Engineer: The target is a response regulator transcription factor from a Paceibacterota bacterium.

Target sequence: MKKIMIIEDDKELQEMYKINFELAGYKVFQEMDGLEGISTIVDKKPDVILLDINMPNMDGFEFLKVMKNNTSINIPVIVCSDMSDKKTYDKSIEAGAISFLLKVDYSGKELVEKVDRIIKGIDL

Starting nanobody, numbered sequentially: DVQLQASGGGSVQAGGSLRLSCVASQNIDKLLFMGWYRQVPGSQRERVALIYDGYIKYAGSVEGRFTISRDNAKNSIYLQMNNLKPEDSAVYYCRAVDGEVYWGQGTQVTVSS

Folding the sequences together gives this model.
């Protein structure tokens, strides 16, 4: 069973993601900001992290920076963001995200399929 | 590999205050994060307060009453607990992470009505 951690402050999105990933057979862990995410990664040991950038307290960029600086934690991070500008994309990839997805481009089911293909090494 | 020693627990009347301390055996500015957790018998440990660099988060039940702080020179974090309530009674643990998870031994807090 693949394990995904979803770090996202929007409760409605969290519920939609949970439903769709669980239907696809994932174990889903949910955290509301980057600091909560950091506090549980070592315990939950997810196979992949789906990360929003714009969050209160510790945002997604700072989360990525923490992950990049801690070489003993090697969990792939996929950014899924409302923010479409090139600066956000470049900063996410530079900070170590393996992929960058726009929320507008994917339904819940489409997002799950995309994440699954990325993990399998089929997509970028 | 990291040793954590928590202290400062005790018994207090509702409305009172306590200050918990947690001393680490090594330089805490190299740890990923630290935090305070608590456990009532028969329940899972719950997050009380987290600190990383300048980032802090509290459990909703303690926000406004508890304050986490750190002193890198003393390799310590603290939890100032004000306006204590009977439901705050628990064993309090400090936790640290640097890729591995470390727990301190607990310190008992008992708040009587």
């Amino acid at each position: 069973m693949k394990k995904i951690m979803i770090i996202e402050d929007d409760k409605e999105l969290q519920e939609m993601y949970k439903i769709n990933f669980e239907l696809a057979g994932y174990k889903v862990f949910q955290e509301m900001d980057g600091l909560e995410g950091i506090s549980t990664i070592v315990d939950k040991k997810p196979d992949v992290i789906l990360l929003d950038i714009n969050m209160p307290n510790m945002d997604g960029f700072e989360f990525l920076k923490v992950m990049k600086n801690n070489t003993s934690i090697n969990i792939p991070v996929i950014v899924c963001s409302d923010m479409s500008d090139k600066k956000t994309y470049d900063k996410s990839i530079e900070a170590g995200a393996i992929s960058f997805l726009l929320k507008v481009d994917y339904s819940g089911k489409e997002l799950v399929e995309k994440v699954d293909r990325i993990i399998k090494g089929i997509d970028l | 590999d990291v040793q954590l020693q928590a202290s400062g627990g005790g018994s207090v009347q509702a409305g009172g205050s306590l200050r918990l301390s947690c001393v680490a055996s090594q330089n805490i500015d190299k740890l990923l994060f630290m935090g305070w957790y608590r456990q009532v018998p028969g329940s899972q440990r719950e997050r009380v307060a987290l600190i990383y660099d300048g980032y802090i988060k509290y459990a909703g039940s303690v926000e406004g009453r508890f304050t986490i702080s750190r002193d890198n020179a003393k390799n310590s974090i603290y939890l100032q607990m004000n306006n204590l309530k009977p439901e705050d009674s628990a064993v309090y643990y400090c936790r640290a992470v640097d890729g591995e998870v470390y727990w301190g031994q607990g310190t008992q807090v008992t708040v009587s009505s």

Analyst: All structures and binding effects discussed here are predicted, not measured.

Engineer: What does L50F+Y55L do in the binder's CDR2?

Analyst: It ranks far lower than the starting design, our baseline. L50 rests against target L35 and S39, and Y55 against target N57, M58 and E62. The mutant has no reliable pose, and either mutation could be responsible.

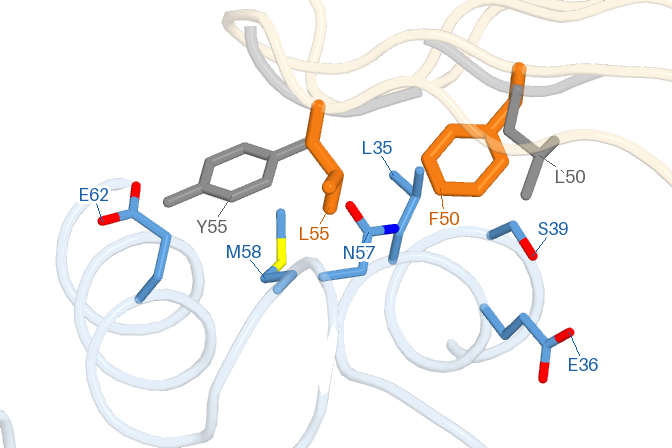
Y55L+L50F is overlaid on the earlier pose near target L35, S39, M58 and E62, with old side chains gray, new ones orange and target residues blue. Here and below, any dashes link polar atoms that lie close in one sampled model; some don't hold up in repeat predictions, and the text doesn't count them.

Engineer: And R95N, in CDR3?

Analyst: The ranking is about level, so the baseline stays. R95 forms a salt bridge with target D43 and a hydrogen bond to the target's S39 backbone. Asparagine makes no lasting contact, which suggests those bonds are dispensable.

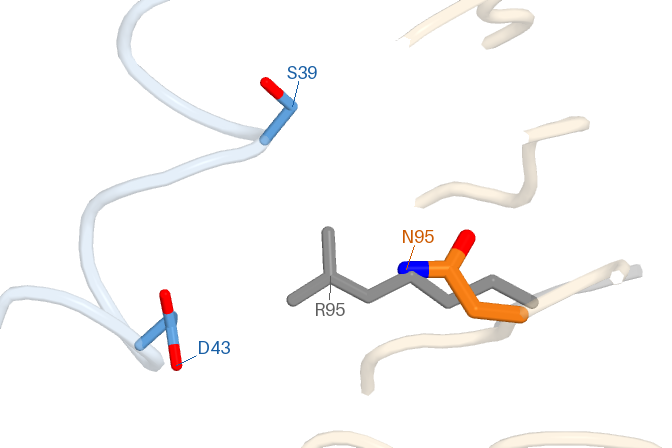
R95N is shown with target S39 and D43.

Engineer: How does Y55T fare?

Analyst: Far lower, with no dependable pose. Threonine is short and branched, and probably cannot cover target N57, M58 and E62 as the tyrosine ring does.

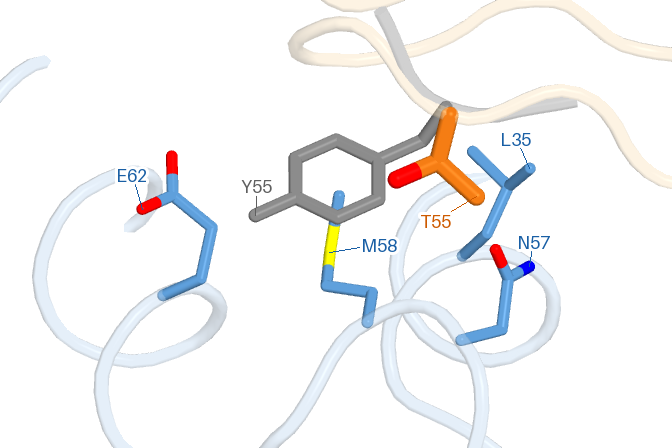
Y55T is overlaid on the earlier pose near target N57, M58 and E62.

Engineer: What about R95Y?

Analyst: That ranks far lower, and its placement is uncertain. Asparagine gives up arginine's bonds to target S39 and D43 harmlessly, so the likelier problem is fitting a bulky, rigid ring here.

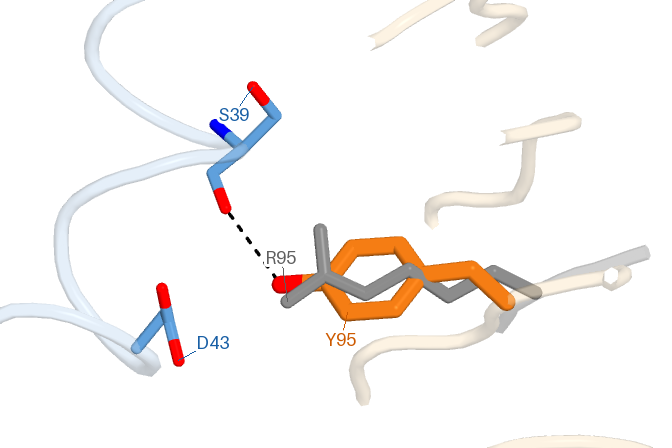
R95Y is shown with target S39 and D43.

Engineer: Suppose we combine I56V+K57R+R95Y.

Analyst: The mutant falls far below the baseline and has no trustworthy pose. In the baseline, binder I56 hydrogen-bonds through its backbone to target N57, while binder K57 pairs with target D33 and E36. R95Y alone is already damaging, so we cannot judge the two conservative mutations.

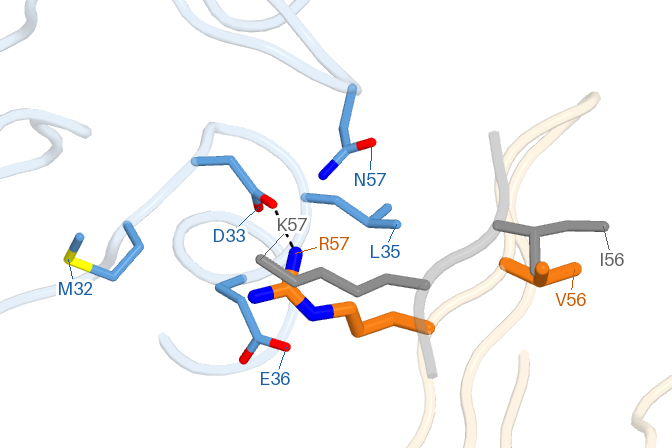
K57R and I56V are shown with target D33, E36 and N57.

Engineer: What happens with Y55Q?

Analyst: It ranks far lower, without a settled pose. Glutamine can hydrogen-bond, but presumably misses the broad, flat face that tyrosine lays against target N57, M58 and E62.

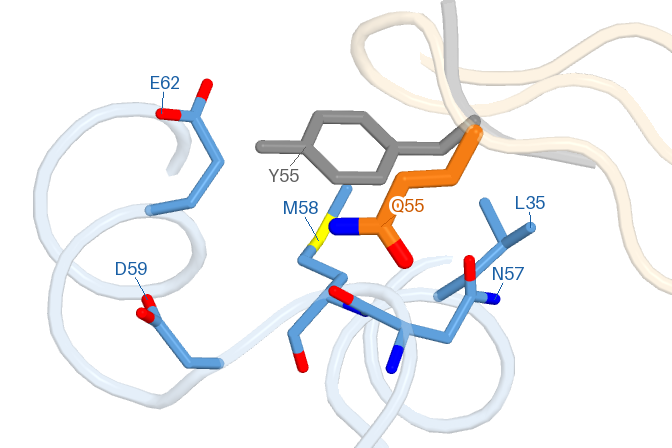
Y55Q is overlaid on the earlier pose near target N57, M58 and E62.

Engineer: And F33V, in CDR1?

Analyst: This ranks far higher and becomes the baseline. Phenylalanine touches target I38 and S39, whereas valine keeps only S39. Lost contact does not explain a gain, but a smaller hydrophobic side chain may let the binder sit more comfortably against this helix.

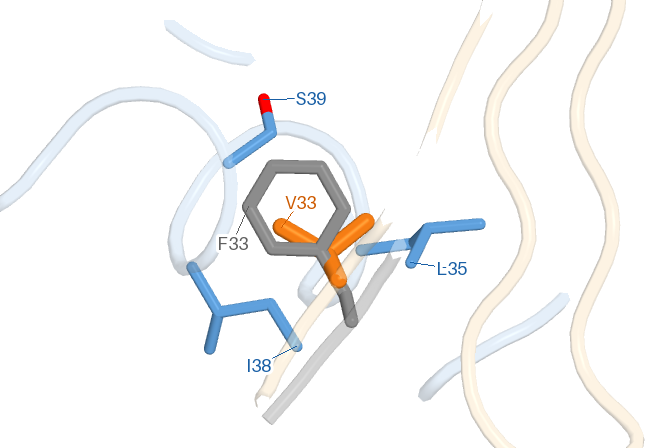
F33V is shown with target L35, I38 and S39.

Engineer: With V33 in place, what does D53S+Y55H do?

Analyst: It ranks lower. Neither residue at binder position 53 holds a contact with the target. H55 lies against target N57, M58 and E62, as tyrosine does, and adds hydrogen bonds to N57 and E62, while binder V33 gains target L35. The added contacts leave the drop unexplained.

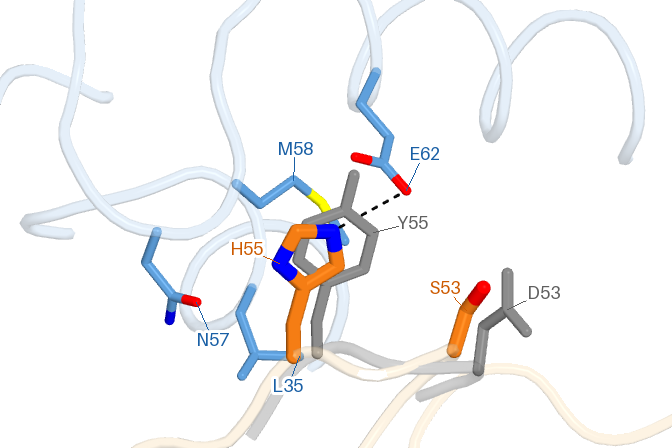
Y55H+D53S is shown with target L35, N57, M58 and E62.

Engineer: And Y55H by itself?

Analyst: Far lower than the baseline. Histidine still hydrogen-bonds to target N57 and E62, but loses tyrosine's packing against E62. The bonds apparently cannot replace the larger ring. Comparing the two mutants suggests that D53S softens the loss indirectly.

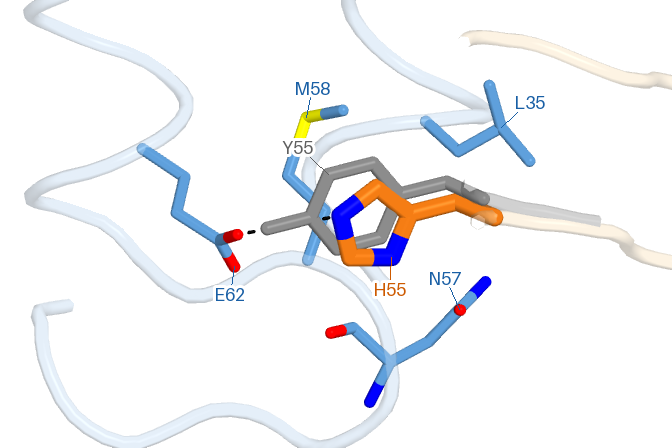
Y55H is shown with target N57, M58 and E62.

Engineer: How about V101R, in CDR3?

Analyst: It drops far down the ranking. Valine makes a hydrophobic contact with target V42, while arginine finds no stable partner. Binder V33 moves from target S39 to L35, and binder Y37 gains a hydrogen bond to S39. Meanwhile, binder K57 loses its salt bridge to target E36, and R95 its bond to the S39 backbone. The long, charged side chain seems to shift the whole interface.

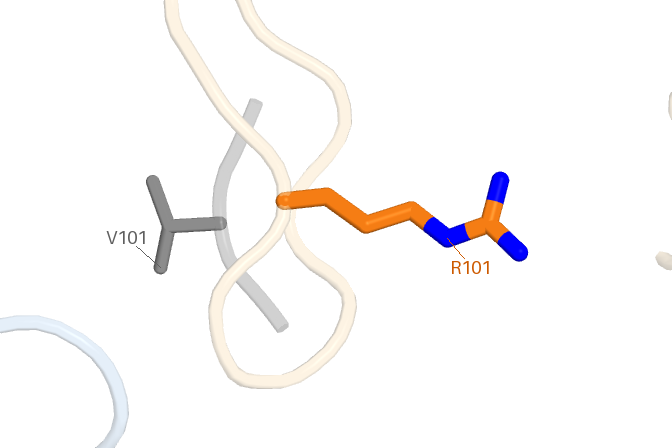
V101R is shown with the old binder overlaid on the new pose and no target residue near enough to draw.

Engineer: Where does Y52N+G54K+Y55H land?

Analyst: Higher, and all three mutations enter the baseline. Y52 lies against target I38, M58 and V66, whereas the smaller N52 meets target L35, as binder V33 now does too. K54 just grazes target E62, where glycine has no regular contact. H55 packs against target N57, M58 and E62 and hydrogen-bonds to N57 and E62. Since Y55H alone hurts, the other mutations probably compensate, though their shares cannot be separated.

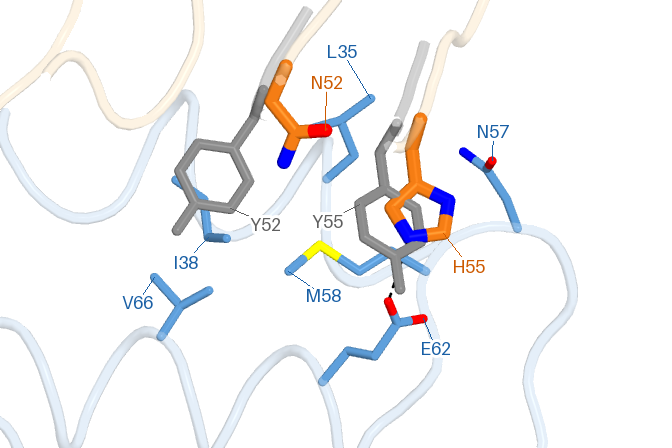
Y55H and Y52N are shown with target L35, I38, N57, M58, E62 and V66.

Engineer: From there, what does L50G+N52F+I56T give?

Analyst: A far lower ranking, and no reliable pose. Glycine removes the leucine side chain that covers target L35, E36 and S39, and phenylalanine puts bulk where N52 meets L35. Threonine could in principle keep I56's backbone bond to target N57. No single mutation can be blamed.

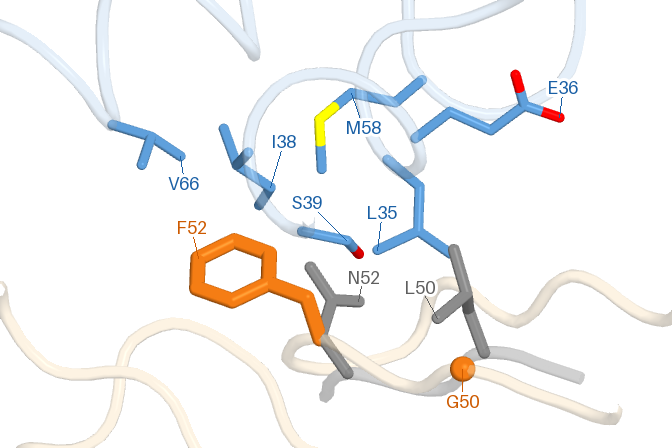
N52F and L50G are shown with target L35, E36, I38 and S39.

Engineer: What about H55Y+G99S?

Analyst: The pair ranks higher and is carried forward as the baseline. Tyrosine gives up histidine's hydrogen bonds but keeps the packing against target N57, M58 and E62, and adds L35. Binder K54 now forms a salt bridge with E62. In CDR3, S99 only brushes target V42 and S72, as glycine does. Tyrosine is the likelier contributor, given the Y55H result, but it is not isolated here.

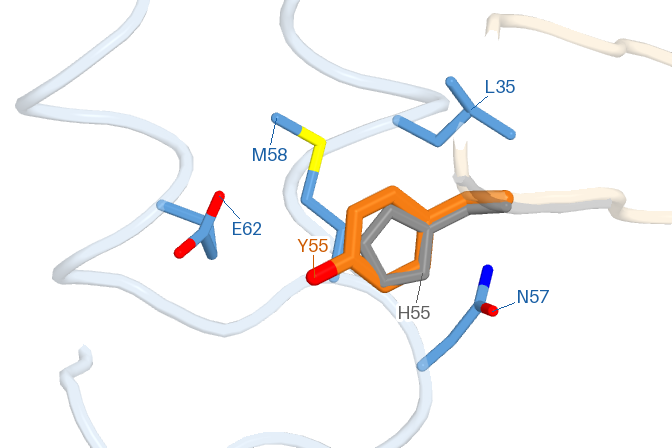
H55Y is shown with target L35, N57, M58 and E62.

Engineer: And N52S?

Analyst: That ranks lower. Asparagine sits against target L35, while serine hardly reaches L35 or I38. Binder V33 and Y55 also lose L35, and K54 loses its salt bridge to target E62, although binder K57 gains packing against target E36. Asparagine may be the size that keeps its neighbours seated.

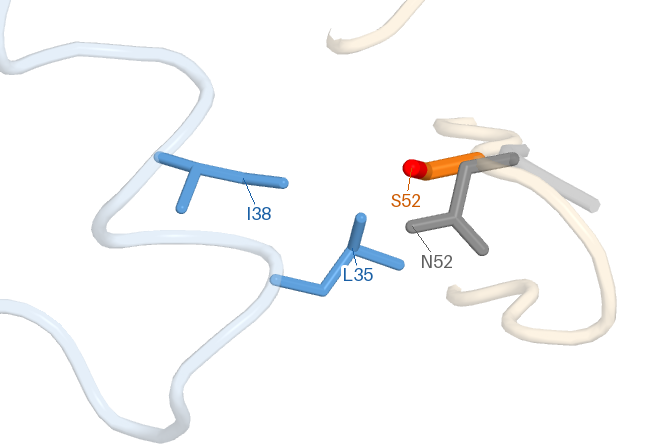
N52S is shown with target L35 and I38.

Engineer: What comes of N52D+R95V?

Analyst: It ranks far lower, and the pose is unresolved. Aspartate brings a negative charge to a position beside hydrophobic target L35, on a generally acidic face. Valine cannot make arginine's bonds to target S39 and D43, though R95N suggests that loss alone is tolerable. The charge, valine's branched shape or both could be at fault.

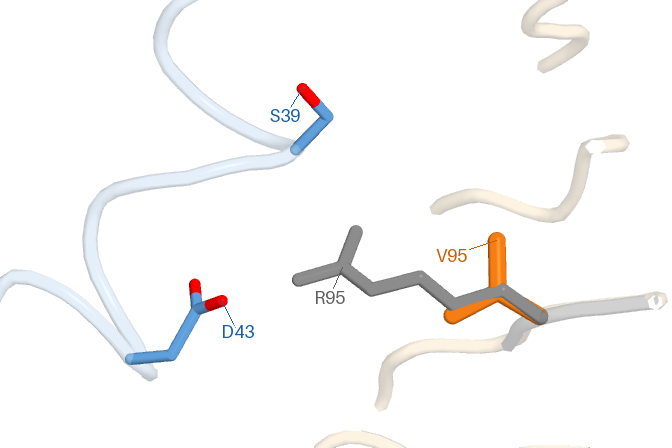
R95V is overlaid on the earlier pose near target S39 and D43.

Engineer: How does L32E, in CDR1, compare?

Analyst: It ranks below the baseline. Leucine nestles against target I38 and N70, whereas glutamate only skims I38, V66 and N70. A charged group probably suits this largely hydrophobic patch poorly.

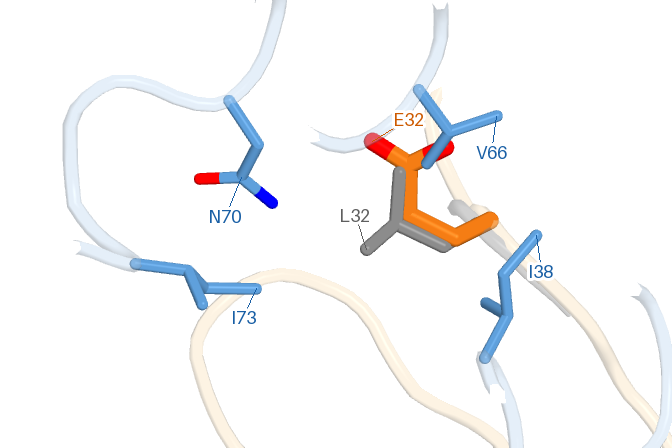
L32E is shown with target I38, V66, N70 and I73.

Engineer: Which design is best overall?

Analyst: The one carrying F33V+Y52N+G54K+G99S, with tyrosine back at position 55. It ranks far higher than the start, and its interface is predicted with confidence.

Its sequence is: DVQLQASGGGSVQAGGSLRLSCVASQNIDKLLVMGWYRQVPGSQRERVALINDKYIKYAGSVEGRFTISRDNAKNSIYLQMNNLKPEDSAVYYCRAVDSEVYWGQGTQVTVSS

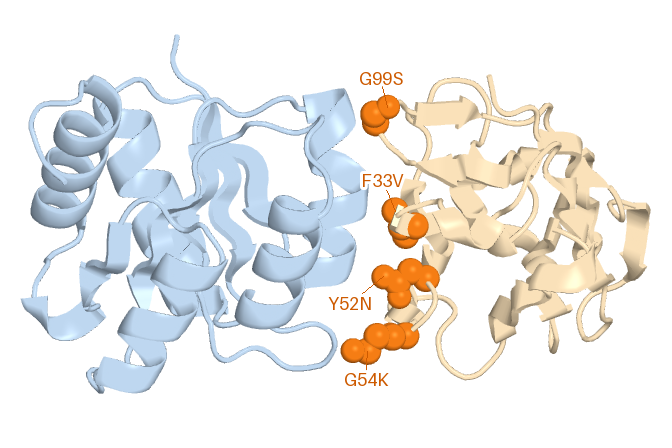
The whole final complex is shown with the target pale blue, the binder pale orange and side chains that differ from the start as orange spheres.

Engineer: So what does this target want from a binder?

Analyst: The predictions favor a close fit around the target helix bearing L35, I38, S39 and V42. On the binder, that means leucine at 32, compact valine at 33, leucine at 50, asparagine at 52 and valine at 101, although L50 is never changed alone. Position 55 prefers tyrosine, spanning target L35, N57, M58 and E62, beside the backbone bond from binder I56 to target N57.

Positive side chains meet the surrounding acids. Binder R47 pairs with target E31 and E36, K54 with E62, K57 with D33 and E36, and R95 with D43. Only the last pairing is probed by single mutations, and asparagine serves about as well there.

The predictions argue against charge at binder positions 32 and 101, an aromatic ring at 33 or 95, serine at 52, and smaller replacements for Y55, even one that adds hydrogen bonds.